# Edits to a minibinder against anhydro-N-acetylmuramic acid kinase

Target, anhydro-N-acetylmuramic acid kinase from Chromobacteriaceae: MLRIQTERLLLRAVNAGDAEALYAIFGDPETNRYNPHGPFPSLEHARLQLAGWMKEWERHGFGRWAVASKDDAGRVIGFGGLNYSDYGGRDRLNLGYRFAPSAWGQGLASEMAGQALRCAFEELAAPAVFAKVRPANLPSIRVLLRLGFRHHGSLRDIPAAPASLVYALRAPTAV

Starting binder: MKLLILEQEGENGDILYIYIVKKDGKWYLYMMLDPDESSTEIVEILSEEEVEQIIEMVEEDLDNEDFKLEEVEDD

In silico complex, binder last:
Amino acid sequence: MLRIQTERLLLRAVNAGDAEALYAIFGDPETNRYNPHGPFPSLEHARLQLAGWMKEWERHGFGRWAVASKDDAGRVIGFGGLNYSDYGGRDRLNLGYRFAPSAWGQGLASEMAGQALRCAFEELAAPAVFAKVRPANLPSIRVLLRLGFRHHGSLRDIPAAPASLVYALRAPTAV
Amino acid sequence: MKLLILEQEGENGDILYIYIVKKDGKWYLYMMLDPDESSTEIVEILSEEEVEQIIEMVEEDLDNEDFKLEEVEDD
Repeated sequence: MLRIQTERLLLRAVNAGDAEALYAIFGDPETNRYNPHGPFPSLEHARLQLAGWMKEWERHGFGRWAVASKDDAGRVIGFGGLNYSDYGGRDRLNLGYRFAPSAWGQGLASEMAGQALRCAFEELAAPAVFAKVRPANLPSIRVLLRLGFRHHGSLRDIPAAPASLVYALRAPTAV
Repeated sequence: MKLLILEQEGENGDILYIYIVKKDGKWYLYMMLDPDESSTEIVEILSEEEVEQIIEMVEEDLDNEDFKLEEVEDD
């Protein structure tokens, strides 16, 4: 899971060299349209977040990937993957991602998420994968529905914001 | 004016509805969980451009049976 190729993407574990790309993507107001916390305020914030993600890889053997196109392997266009996350007091295997605006509308989030789901069910033998999405983030809801996620519930993870929708995908039954 | 844009049965039998609603010259994104109407919530104020973008996105995905584009009556 450290390095994976898909049809169009290169996925690799994040490293310290990704801080500027992380800040460029997570610090962009366009990628934070549905994020109540707003954009990353500084490169130093991105470095701290990145350090935490790297420790998750070290602890679990999986985590968030840096995502690049095969056509331009040196340019990170997104971040995403699997992590354990708190869902209202329950620790669940979470799918999350965020892509640069230049990468939107091409099915790349679905391609990366599909690979993450294969890893979750085939390598980790996870019983389910969960995702949280703001109700207004219809593009992300669209991705989850295309991947076969079903609405599971809601979670008020930020008290001053509307509740997030919680989606789940259960491991496929062997046939 | 009230447009249904998403209708989805969840894992536990609840039905999620998402609407775009025009009220007093403003557009809102609005969600409701049936049967628990107490979880009904206005989520976001939308610009005209955002409404147009949402409608275009939904029109491209009507092959997904959860996406709708239906005018419904206000209660």

All structures and binding effects described here are computed predictions, not experimental measurements.

## L16F and F67E

The edits L16F and F67E loosen the binder's predicted hold on the target. Strand residue 16 still meets the target's His151 and Leu165. Loop residue 67, however, leaves the target's Arg142 and Leu145 and only grazes its Gly105, and the pose shifts. A carboxylate is probably a poor substitute for a ring against that greasy surface.

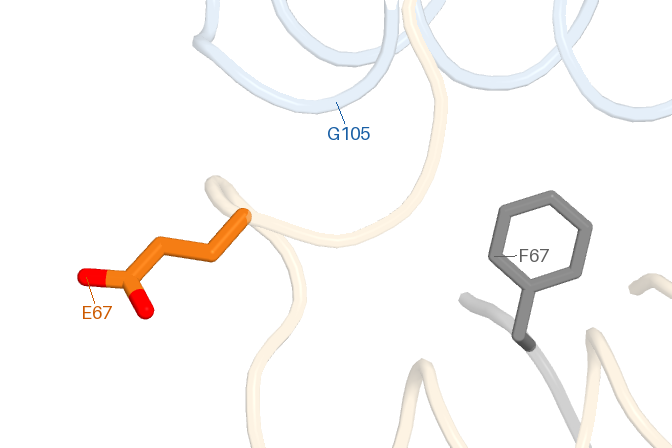
F67E near target Gly105, with the old binder laid onto the new pose; the old side chain is gray, the new one orange and target residues blue. These views use one predicted model apiece and draw its polar contacts as dashes; the text counts only contacts that most of the models share.

## L29W and E44Y

For L29W with E44Y, the model predicts impaired binding. Both strand positions keep touching the target's Ala136, and the tryptophan also reaches its Pro135. Meanwhile, binder Met31 loses that proline and binder Glu41 loses its salt bridge to target Arg156. The bulky rings may displace their neighbors. The starting sequence remains the working design.

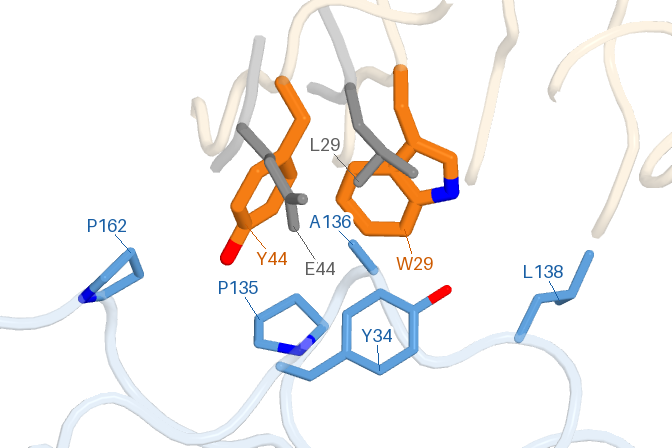
L29W and E44Y beside target Pro135 and Ala136.

## L16F and E41Y

L16F and E41Y reduce predicted target engagement relative to the working design. Binder Phe16 again keeps the leucine's partners. Strand residue Glu41 paired with the target's Arg156, lay against its Pro162 and hydrogen-bonded to its Ala163 backbone, whereas tyrosine finds no lasting contact. The missing acid is a plausible cause, though L16F may contribute.

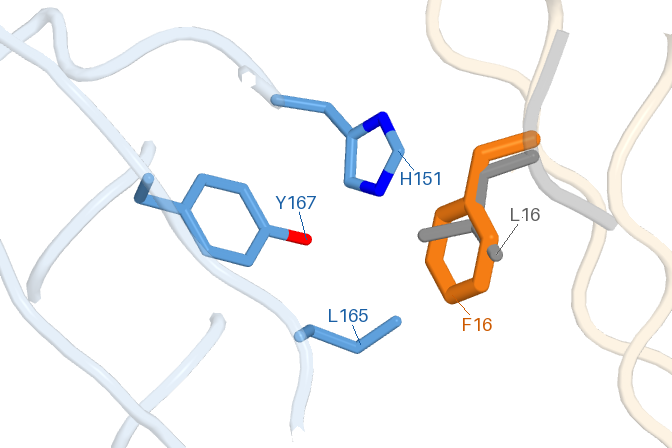
L16F with target His151, Leu165 and Tyr167.

## N64E and D66Y

With N64E and D66Y, the modelled binder appears to bind more tightly. Both original residues, where the helix runs into a loop, merely brushed the target's Leu145. Now binder Glu64 forms a salt bridge with target Arg146, and binder Tyr66 lies against Leu145 and Arg146. An acid suits an arginine's charged tip, while a ring can cover its stem and the adjacent leucine. This mutant becomes the working design.

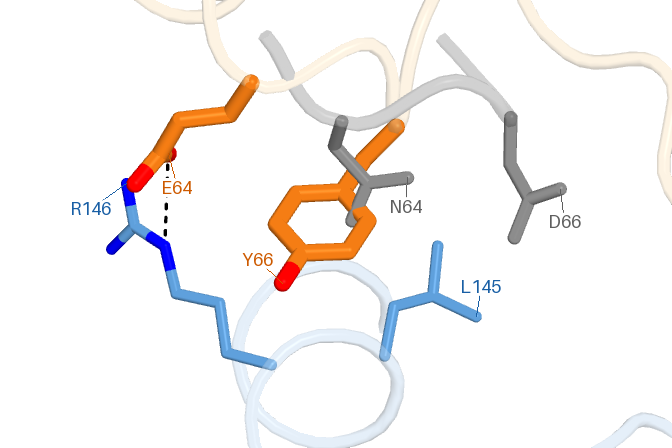
N64E and D66Y beside target Leu145 and Arg146.

## E50S and E64K

After E50S and E64K, the predicted hold is neither clearly tighter nor looser. These helix edits remove the salt bridges from binder Glu50 to target Arg33 and from binder Glu64 to target Arg146. Both therefore seem dispensable here, perhaps because water competes for exposed charges. The working design keeps its glutamates.

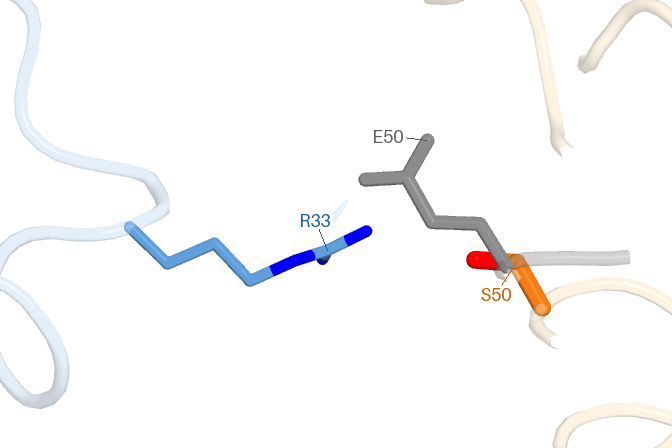
E50S near target Arg33.

## V43L and F67V

The model reports impaired binding for V43L with F67V. Strand residue 43 keeps the target's Pro135 but trades its Pro162 for Ala136. Binder Val67 loses the phenylalanine's contact with target Arg142, and binder Leu16 leaves target His151 and Leu165. Valine may be too short for position 67, or leucine too long for 43.

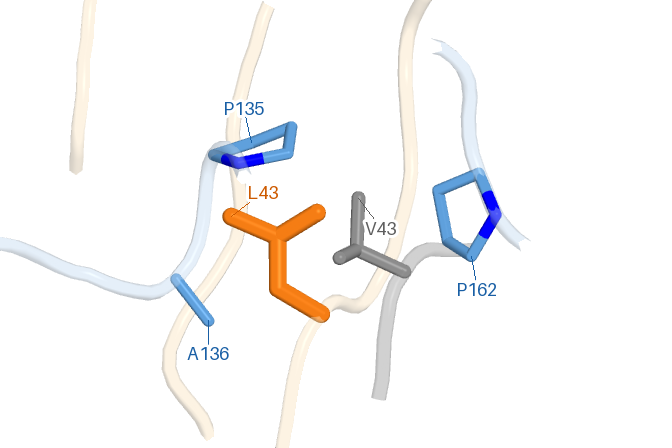
V43L among target Pro135, Ala136 and Pro162.

## E9W and E50L

Predicted engagement falls below that of the working design with E9W and E50L. Strand residue 9 only skims the target's Arg150 before and after, so the indole adds no real contact. Binder Leu50 cannot pair with target Arg33, but serine was tolerated there. More distant losses may matter, including the contacts of binder Glu64 and Tyr66 with target Arg146.

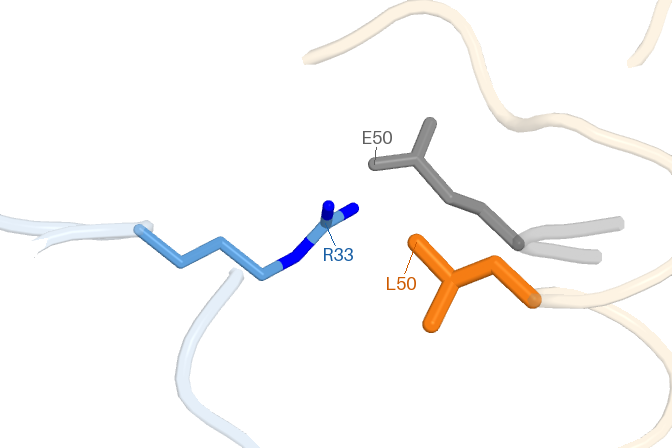
E50L near target Arg33.

## D14Q and M57F

With D14Q and M57F, the binder is predicted to bind more tightly. Strand residue 14, previously without a steady partner, now lightly touches the target's His151, His152 and Gly153. In the helix, binder Phe57 meets the same target residues as methionine did: Leu138, Pro139 and Arg142. A rigid ring may cover this patch better, but the contacts do not settle which edit helps. Both enter the working design.

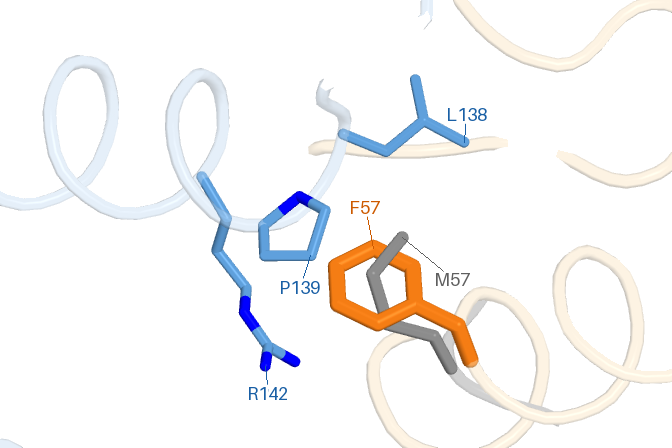
M57F against target Leu138, Pro139 and Arg142.

## Q8S and I54L

Q8S and I54L give a looser predicted hold. Strand residue Gln8 hydrogen-bonded to the target's Tyr167, which the shorter serine apparently cannot reach. Helix residue 54 keeps the target's Leu138, though its altered branching could change the fit. Binder Met31 and Glu41 also slip off target Pro135 and Pro162, respectively.

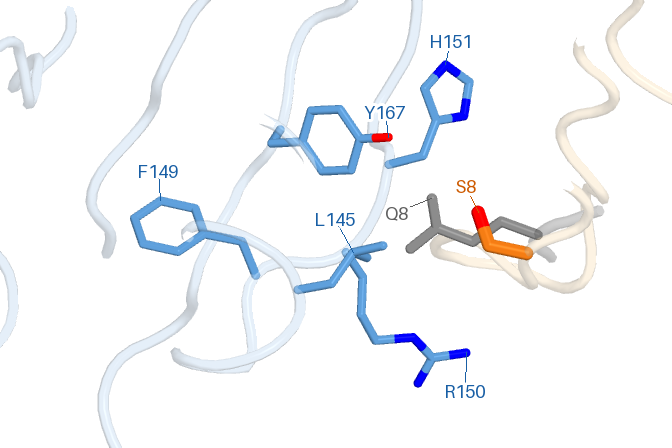
Q8S near target His151 and Tyr167.

## E50Q and I54L

Modelling of E50Q with I54L indicates impaired binding. Binder Leu54 again retains target Leu138, but neutral Gln50 leaves target Arg33, and binder Glu44 loses its own salt bridge to that arginine. Since an earlier mutant tolerated losing Glu50, the Glu44 loss or the leucine may matter more.

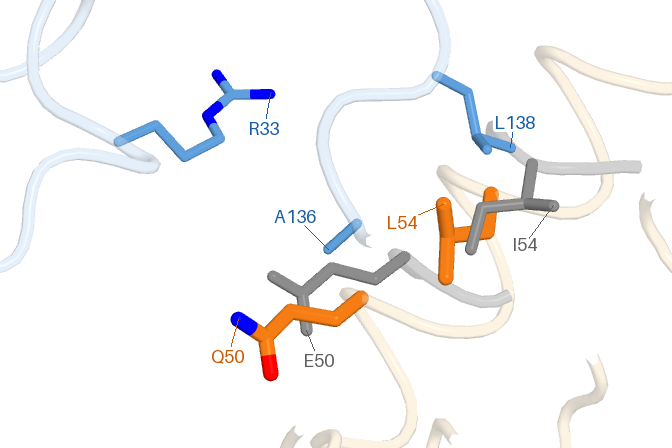
E50Q and I54L with target Arg33, Ala136 and Leu138.

## E11P and D61L

The computed effect of E11P and D61L is reduced engagement. Loop residue Glu11 made a backbone hydrogen bond with the target's His151, a hydrogen bond to its His152 and a salt bridge with its Arg170. Proline, lacking both an amide hydrogen and a charge, only rests against target Arg150. In the helix, Leu61 still touches target Arg142 but forfeits the aspartate's salt bridges to it and Arg146. Either loss could explain the result.

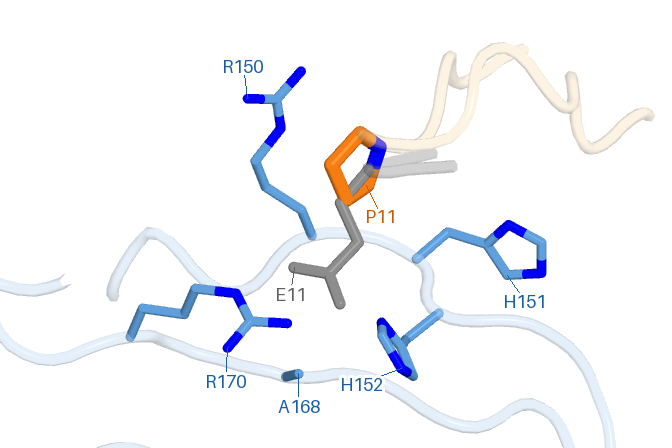
E11P beside target Arg150, His151, His152 and Arg170.

## E41F and I54F

With E41F and I54F, the modelled binder appears to bind less tightly. Binder Phe41, like tyrosine before it, abandons target Arg156 and Pro162, suggesting that this site prefers an acid to a ring. Binder Phe54 adds target Ala136 to its Leu138 contact, but binder Glu44 and Glu50 both release target Arg33.

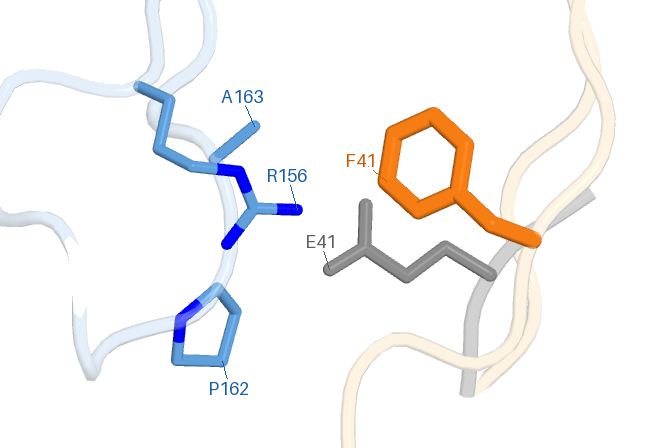
E41F near target Arg156, Pro162 and Ala163.

## Q8F and N12M

Q8F and N12M make the predicted hold far looser. Binder Phe8 exchanges the hydrogen bond to target Tyr167 for nonpolar contact with target Leu145. Loop residue 12 loses its hydrogen bond to the target's His152 backbone. New hydrogen bonds from binder Gln14 to target His151 do not compensate, so the original amides may be important for seating this edge of the binder.

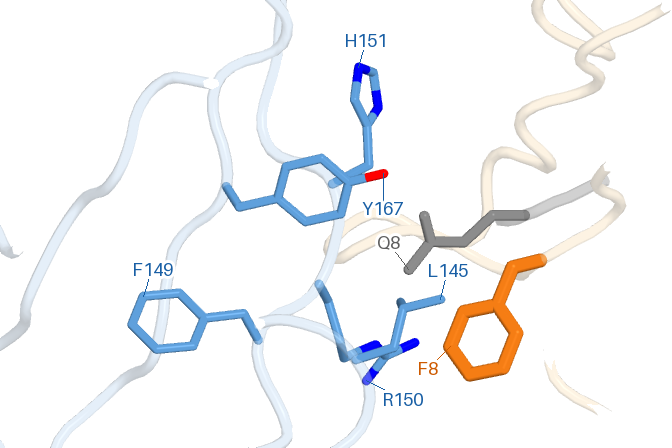
Q8F among target Leu145, His151 and Tyr167.

## E11Y and D61E

For E11Y with D61E, the model predicts impaired binding. Binder Glu61 preserves the aspartate's salt bridges. Binder Tyr11 keeps the backbone bond to target His151 and lies against the target's Arg150, Ala168 and Arg170, but loses the His152 hydrogen bond and Arg170 salt bridge. Ring contacts seem not to replace these polar links, although the longer acid at 61 may also cost something.

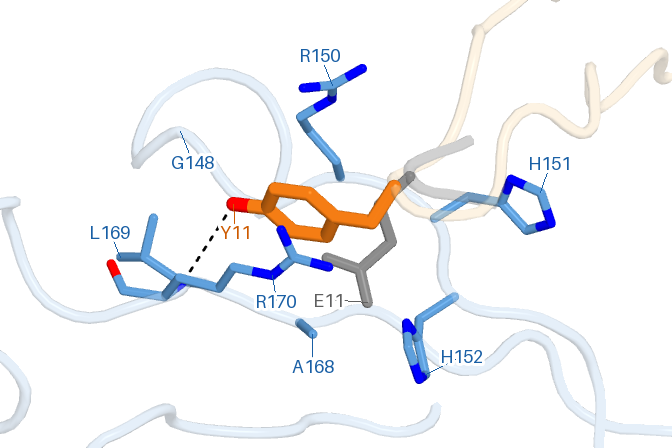
E11Y with target Arg150, His151, His152, Ala168 and Arg170.

## N12S and F57I

Relative to the working design, N12S and F57I reduce predicted engagement. Binder Ser12 fails to keep the hydrogen bond to the target's His152 backbone. Binder Ile57 retains target Pro139 but loses Leu138 and Arg142, and the salt bridges to target Arg33 disappear. Both replacements may simply lack reach.

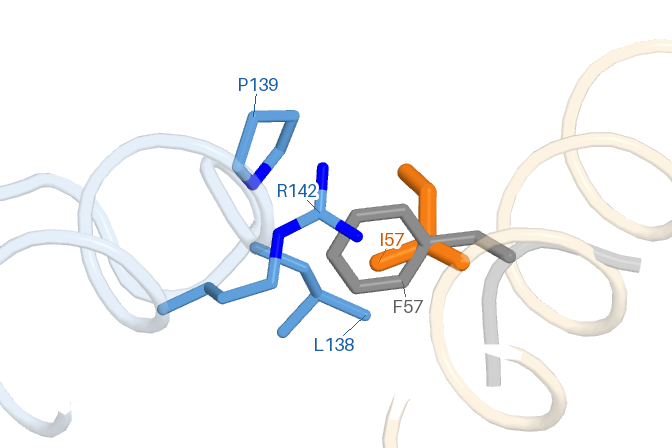
F57I beside target Leu138, Pro139 and Arg142.

## E44I and E50A

With E44I and E50A, the binder is predicted to bind far less tightly. Both glutamates paired with the target's Arg33, and neither nonpolar replacement can. The model cannot place this mutant reliably, so its contacts are unknown. Keeping some acid near that arginine may be important.

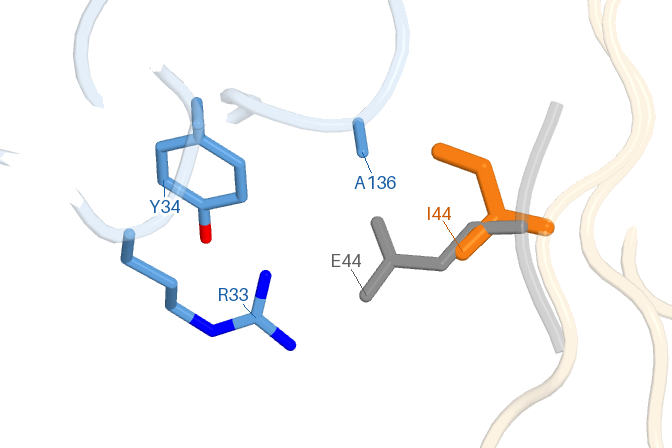
E44I near target Arg33, Tyr34 and Ala136, with the mutant laid onto the earlier design's pose.

## L29S and F57L

The edits L29S and F57L loosen the predicted hold. Strand residue 29 shrinks to a polar side chain that hardly reaches the target's Ala136. Binder Leu57 keeps all the phenylalanine's partners, though perhaps with less coverage. Reduced nonpolar burial at either site is a reasonable explanation.

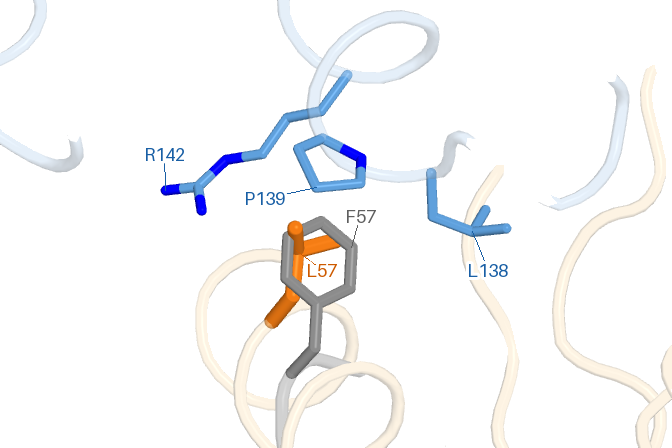
F57L against target Leu138, Pro139 and Arg142.

## What the target wants from a binder

The best design carries D14Q, M57F, N64E and D66Y. It is predicted to bind better than the starting binder, with a confidently modelled interface.

Final binder: MKLLILEQEGENGQILYIYIVKKDGKWYLYMMLDPDESSTEIVEILSEEEVEQIIEFVEEDLDEEYFKLEEVEDD

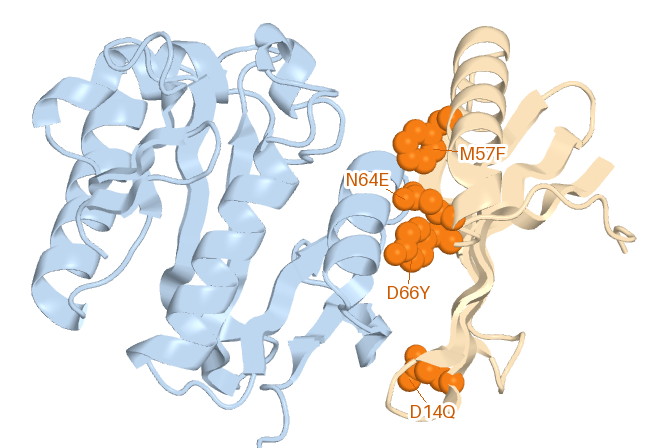
The final complex, with the target pale blue, the binder pale orange and side chains that differ from the start as orange spheres.

Because every mutant combines edits, preferences at single positions remain inferences. Along the target helix from Leu138 to Arg146, the predictions favor aromatic residues at binder positions 57, 66 and 67, with isoleucine at 54. Around the target's Pro135 and Ala136, they favor the binder's moderately sized Leu29, Met31 and Val43, while binder Leu16 covers target His151 and Leu165.

The predictions also favor acids facing the target's arginines: binder Glu11 for Arg170, Glu41 for Arg156, Asp61 for Arg142 and Arg146, and Glu44 or Glu50 for Arg33. Binder Glu64 appears more dispensable. The amides of binder Gln8 and Asn12 supply hydrogen bonds to target Tyr167 and the His152 backbone.

The changes to avoid, by these predictions, are rings in place of the polar residues at binder positions 8, 11 and 41, smaller side chains at 57 or 67, and removal of both acids facing target Arg33.